Client: Which surface does the binder cover on the target, the DUF3870 domain-containing protein from Thermanaerosceptrum fracticalcis? The binder is an antibody Fv, a heavy chain (H:) paired with a light chain (L:), numbered sequentially along each chain.
Target: MRGGNIVLPSSNKNWYVVGHGKLPTDIPTAKFLDIVLIGLEIDPNTDLIVNAYCTLYTPLARNMIRKMMIGYNISSQAEEIIKQIETRFHAASQRAIIVAFKNACINYSKAKQKQLNK
Starting binder: VH: EVQLQQSGPELVKPGASVKMSCKASGYTFTDSDMHWVKQKPGQGLEWIGYIALVKDLTKYNEKFKGKATLTSDKSSSTAYMELSSLASEDSAVYYCARMQFSEDGVYWGQGTLVTVSA VL: NIMMTQSPSSLAVSAGEKVTMSCKSSQSHSFSFFGVLNLAWYQQKPGQSPKLLIYWRSKRASGVPDRFTGSGSGTDFTLTISSVQAEDLAVYYCHQIGSGTTFGGGTKLEIK

Predicted starting complex, target first:
């Protein structure tokens, strides 16, 4: 069932990349373990983000972030995704999510460079 | 085979508007961004903006905000650019370009000549 | 935003000579996501639309002769034509895709 979510075609040739970001803490040390992960499924032929997951506590927050990422071209529209998060996701985790996404972008770029060097 | 067919030349008066078209064939229209580029006679290429067709996202070079408006009609696989408040500096060839950098999928239209008569 | 500076603005060579032209990018926060990998080179012959030569910095597009080579690292990129032919008369543009999408100013190649 495709109702309620944007669905792009999935393929066994799609790539998966992960990025992480650390939540800001004001001490104690236990807050240094608060990490946000973002997983992205990307079609390497189009650079379109096919699916996304963010390790936020509530399903509502996870789905909001997912919707801000799916359907964007990661190689040309990464800043638009960041702008969506900055302007529409008003939570203490906002900065950590942005860092995690930037980290995923770098990991995707590294994977592309490795493929080009083959 | 990818083809981008642009609308014919336009001769317009100062202060008028013009809307030109770029009809795409030979690929899935929504998989790639459509870019628009200005080239004055004997001069270089100047990026105007793009429309990303999955999300209907537009992005403009700051110089062209308020001058250019990018739209599309997915049912006819056609991208459009409207130029407003035309002046002599707007006389140029305007290209559409389908840009997909994960494959060798950058293709240019033949250009639309716009002449603003004094 | 990323600025692309090409040099020289023009050059003239004899057929068979090797030419090298330069493209330098400014650095911005948006460029750092994909580094230098989103760099393309286009050839524009007189009276024609641009044609893709090189993408992802060094990958030749289909049908492009192997005398055309793209290279570079960091912010410095080059296009090399190993043995220029008469049909290579054109202006060559570099182009970086991203949030600062920008064309270089072009290098005009003339054949003596």

Consultant: It covers a mixed surface. The heavy chain sits over the target's loop N45-T46, strand residues D47 and L48, and the polar loop from I70 to Q77. The light chain reaches the helix starting near A78 and the long helix running from R95 to N117. Greasy spots such as L48, I82 and I106 lie among polar groups and charges, notably E79, E80, K102 and K112. The structures and the binding effects discussed here are all model predictions, not measurements, so experiments could disagree.

Client: The first trial makes three replacements, all in the heavy chain: D to E at position 33 in CDR-H1, K to R at position 55 in CDR-H2, and S to T at position 102 in CDR-H3. What happens?

Consultant: Predicted binding is improved, and all three carry forward. H:D33 hydrogen-bonds to the target's Q77; H:E33 reaches S76 as well. H:K55 bonds to the backbone of I70 and packs against G71 and Y72, while H:R55 adds I6, the backbone of K67 and a hydrogen bond to Y72. H:T102 gives up a bond to D47 for one to the backbone of N45. Longer polar side chains probably suit this loop, but the trial cannot say which replacement matters.

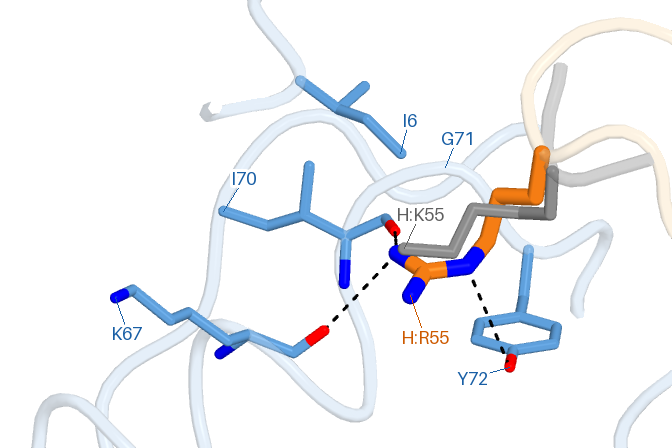
K to R at H:55, with the old side chain in gray, the new one in orange and target residues I6, K67, I70, G71 and Y72 in blue. Here and below, any dashes link polar atoms that lie close in one sampled model; the description keeps to bonds found in a majority of the models.

Client: Next, I to D at position 97 in CDR-L3, alone. Does a charge work there?

Consultant: It comes out behind in the prediction, so isoleucine stays. L:I97 has no steady target contact, whereas L:D97 rests against the target's S76. Elsewhere, H:D31 loses T46 and L:F33 loses I82 and K102. A likely reason is that a charge is costly to bury where a greasy side chain sat.

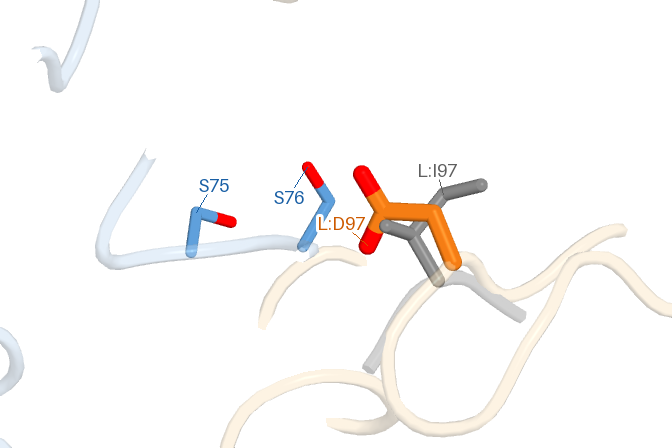
I to D at L:97, near target residues S75 and S76.

Client: Then three together: D to A at position 31 in CDR-H1, and in CDR-L2, R to Y at position 57 and S to N at position 58.

Consultant: This version is predicted to bind more weakly, and the running best stands. H:D31 packs against the target's T46, but the shorter H:A31 only grazes T46 and L48. L:R57 hydrogen-bonds to Q113, and L:Y57 merely brushes it. Position L:58 has no steady contact either way. The lost polar bond may contribute, though the three effects cannot be separated.

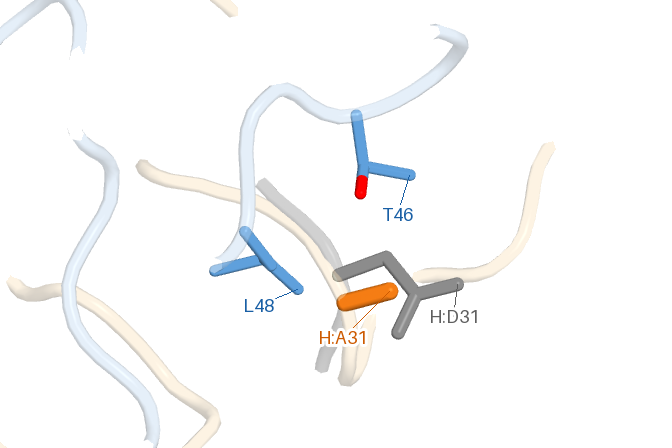
D to A at H:31, beside target residues T46 and L48.

Client: What about D to Y at H:31, R back to K at H:55, and F to Y at position 33 in CDR-L1?

Consultant: Predicted binding is unchanged, and none of the three is kept. H:Y31 leaves T46 and packs on the target's I6, L8 and L48. H:K55 keeps the bond to the backbone of I70 but loses those to Y72 and the backbone of K67, along with the packing on I6. L:Y33 still packs on I82 and K102, and adds C105. New greasy contact at H:31 may offset what the shorter lysine gives up.

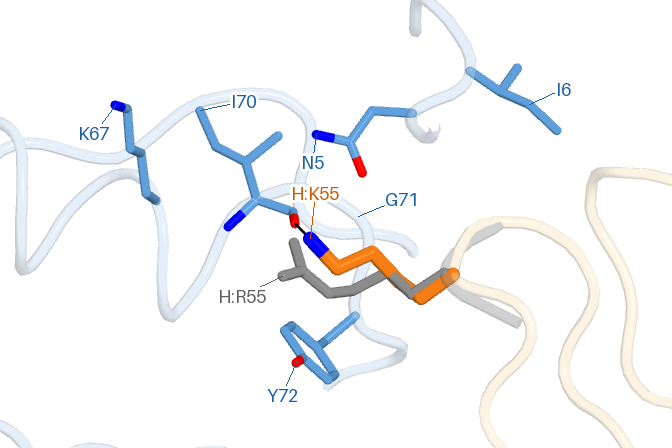
R to K at H:55, with target residues N5, I6, K67, I70, G71 and Y72.

Client: Back to L:97, now with I to P alone?

Consultant: There is no real difference in predicted binding, so isoleucine remains. L:P97 only skims the target's S76, where L:I97 makes no steady contact. Around it, L:F31 gains E79 and L:F34 gains I74, while L:F33 trades I82 for I106. Proline is uncharged and apolar, like isoleucine, which probably explains why it is tolerated where aspartate is not.

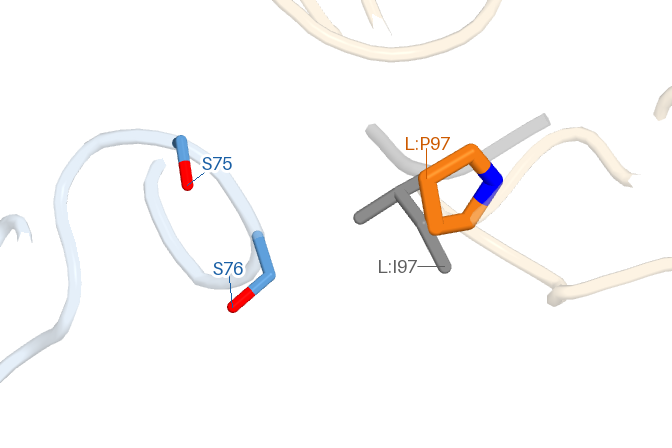
I to P at L:97, near target residues S75 and S76.

Client: In CDR-H2, how does V to A at position 54 do by itself?

Consultant: It is predicted to bind more weakly, and valine stays. H:V54 packs on the target's I6, L48 and G71; H:A54 keeps only L48. H:R55 next door also loses its hydrogen bond to Y72. Alanine is probably too small to fill this greasy spot.

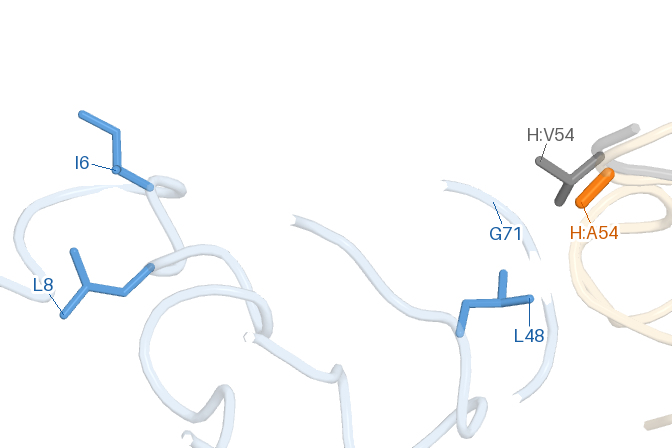
V to A at H:54, with target residues I6, L8, L48 and G71.

Client: Another set of three: D to H at H:31, Y to N at position 50 in CDR-H2, and S to Y at position 99 in CDR-L3.

Consultant: The combination comes out behind in the prediction and is dropped. H:H31 swaps T46 for the target's P9 and L48. H:Y50 lightly touches S76 and Q77, while H:N50 has no steady contact. L:S99 hydrogen-bonds to E79 and packs on it, but L:Y99 only packs. H:E33 also loses its bond to Q77. Fewer polar bonds may be part of the cause, with no way to assign blame among the three.

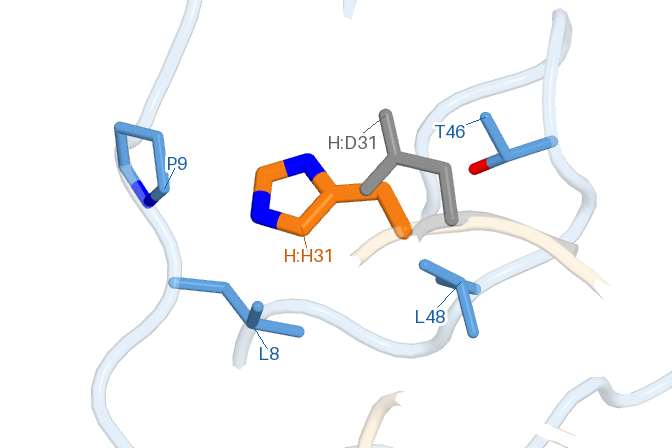
D to H at H:31, with target residues L8, P9, T46 and L48.

Client: Now a pair: F to G at position 101 in CDR-H3, and K to N at position 59 in CDR-L2.

Consultant: Predicted binding is improved, and both replacements join the running best. H:F101 has no steady contact, while H:G101 hydrogen-bonds to the target's D47 through its own backbone. L:K59 packs on L116; L:N59 instead bonds to the backbone of K112. H:E33 gains N73, and H:Q100 gains the backbone of T46, although H:D31 loses T46. Removing a bulky ring may let CDR-H3 sit closer, but the pair is not separated here.

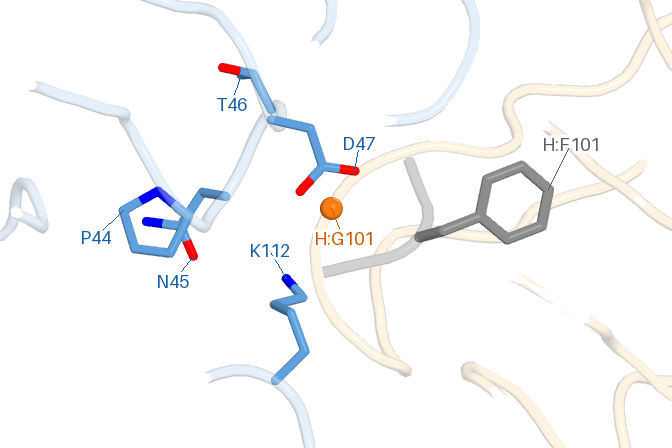
F to G at H:101, with the old binder laid onto the new pose and target residues P44, N45, T46, D47 and K112.

Client: And G to R at that same H:101, alone?

Consultant: It is predicted to bind more weakly, so glycine stays. H:R101 loses the backbone bond to D47, bonds through its backbone to the target's K112 instead, and packs on S75. Contacts from H:E33 to N73 and from H:Y50 to Q77 disappear, as does the salt bridge between H:K59 and E80. The long side chain is probably too bulky for this spot.

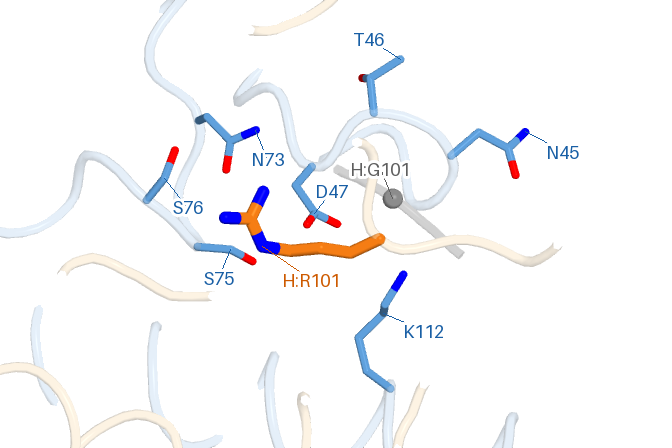
G to R at H:101, among target residues N45, T46, D47, N73, S75, S76 and K112.

Client: Try Q to M at position 100 in CDR-H3, with Y to E at position 55 in the light-chain framework.

Consultant: The prediction is level with the running best, which stays as it is. H:Q100 packs on the target's T46 and hydrogen-bonds to its backbone; H:M100 only grazes D47, N73, S75 and S76. L:55 has no steady contact before or after. The whole pose shifts, with H:L57 gaining Q77 while H:K59 loses E80. Such mixed gains and losses may simply cancel.

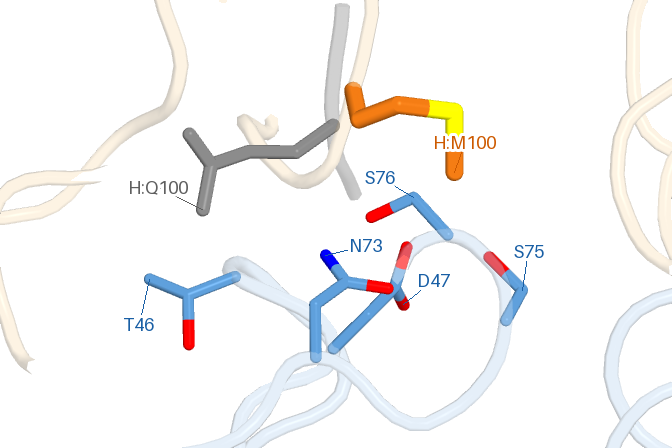
Q to M at H:100, with target residues T46, D47, N73, S75 and S76.

Client: In CDR-H1, what do D to E at H:31 and E to M at H:33 do together?

Consultant: Predicted binding is reduced, and neither is kept. H:D31 only grazes L8, T46 and L48; H:E31 packs on L48 but brings its negative charge close to the target's D43. H:E33 hydrogen-bonds to N73, S76 and Q77, whereas H:M33 can only pack on them. Losing those bonds on a polar patch is a plausible cause, as is the like charge, and the pair leaves both open.

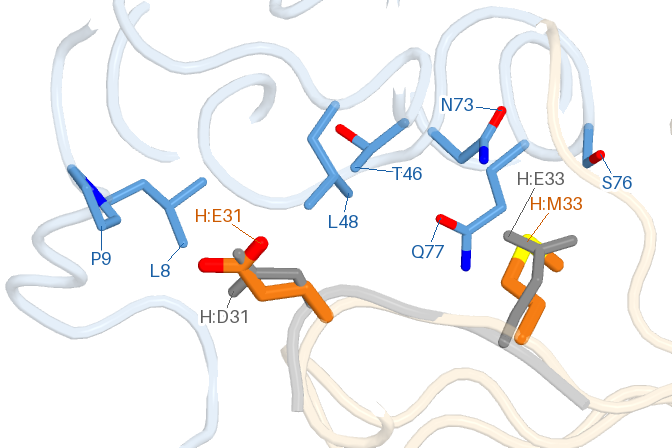
E to M at H:33 and D to E at H:31, with target residues L8, P9, T46, L48, N73, S76 and Q77.

Client: And D to V at H:31, with nothing else changed?

Consultant: Predicted binding is unchanged, so aspartate remains. H:V31 gives up the light touches on L8, T46 and L48 and packs on the target's P9. Aspartate's contacts are weak here, which probably explains why little is lost without its charge.

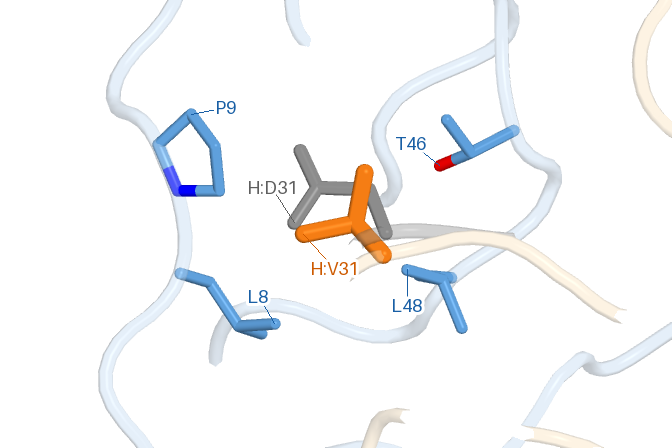
D to V at H:31, with target residues L8, P9, T46 and L48.

Client: F to Y at L:33 came up earlier among three replacements. How does it do alone on the running best?

Consultant: It comes out ahead in the prediction, and tyrosine is carried forward. L:F33 packs on the target's K102 and I106; L:Y33 gives up that packing and hydrogen-bonds to K102 through its backbone. Its neighbour L:F31 now packs on R95, I98 and V99, while L:N38 and L:R57 lose bonds to S75 and S109. The gain may come through L:F31's new packing, which is absent from the earlier trial.

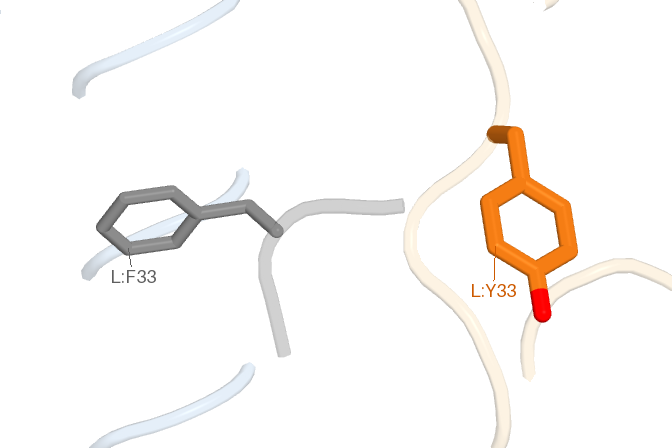
F to Y at L:33, with the old binder laid onto the new pose and no target residue close enough to be drawn.

Client: What does S to Y at position 32 in CDR-H1 do, as a single replacement?

Consultant: It is predicted to bind far more weakly, and serine stays. H:S32 has no steady contact, while H:Y32 packs on the target's T46. Yet L:F31 loses R95, I98 and V99. The large ring is probably hard to accommodate, and one new contact does not make up for it.

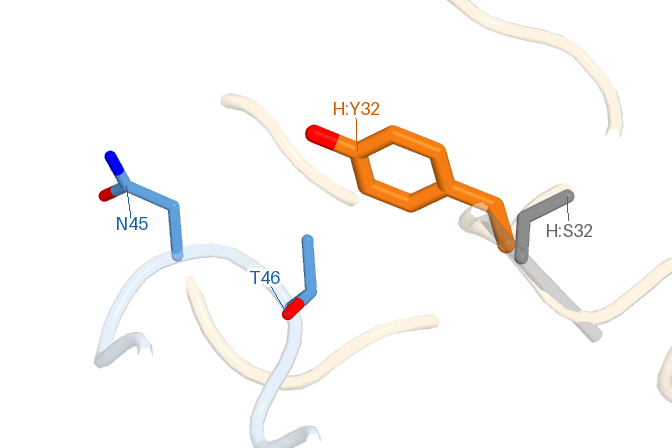
S to Y at H:32, with target residues N45 and T46.

Client: Then D to N at H:31 with V to L at H:54?

Consultant: The pair comes out behind in the prediction and is rejected. H:N31 only grazes L8 and L48, much as H:D31 grazes L48. H:L54 packs on I6, L8, L48 and G71, more than H:V54, which touches L48 and G71. That richer packing does not explain the drop. Lost contacts elsewhere, from H:Y50 to Q77 and L:F31 to R95, may matter more.

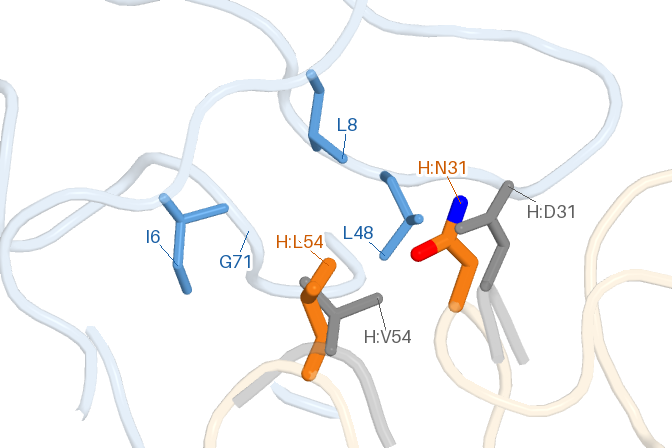
V to L at H:54 and D to N at H:31, with target residues I6, L8, L48 and G71.

Client: So which design finishes as the best?

Consultant: The one with E33, R55, G101 and T102 in the heavy chain, and Y33 and N59 in the light chain. It is predicted to bind far more tightly than the starting design.
Final binder: VH: EVQLQQSGPELVKPGASVKMSCKASGYTFTDSEMHWVKQKPGQGLEWIGYIALVRDLTKYNEKFKGKATLTSDKSSSTAYMELSSLASEDSAVYYCARMQGTEDGVYWGQGTLVTVSA VL: NIMMTQSPSSLAVSAGEKVTMSCKSSQSHSFSYFGVLNLAWYQQKPGQSPKLLIYWRSNRASGVPDRFTGSGSGTDFTLTISSVQAEDLAVYYCHQIGSGTTFGGGTKLEIK

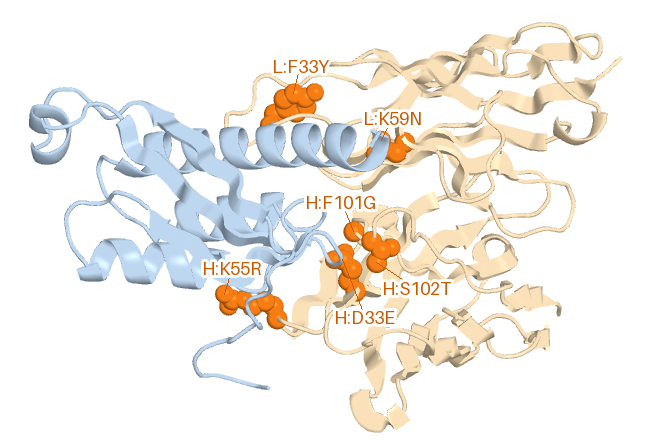
The whole final complex, with the target in pale blue, the binder in pale orange and the side chains that differ from the start as orange spheres.

Client: What does this target want from a binder?

Consultant: On the heavy chain, the predictions favor a polar side chain with reach at H:33, facing N73, S76 and Q77; glutamate fits, though it is only tested alongside other replacements. H:54 wants a mid-sized greasy side chain against L48 and G71: alanine alone is worse, and leucine's case is clouded by its partner. H:55 suits a long basic side chain along I70 to Y72, with arginine's edge over lysine unproven. H:101 favors glycine over arginine, and H:32 should stay small.

On the light chain, aromatic side chains at L:31 and L:34 cover the two helices, and tyrosine at L:33 is favored in the final setting. L:59 seems to suit asparagine, which bonds to the backbone of K112, though it is only tested in a pair. L:97 should avoid the negative charge of aspartate. H:31 is forgiving: valine alone changes nothing, and no replacement there improves on aspartate.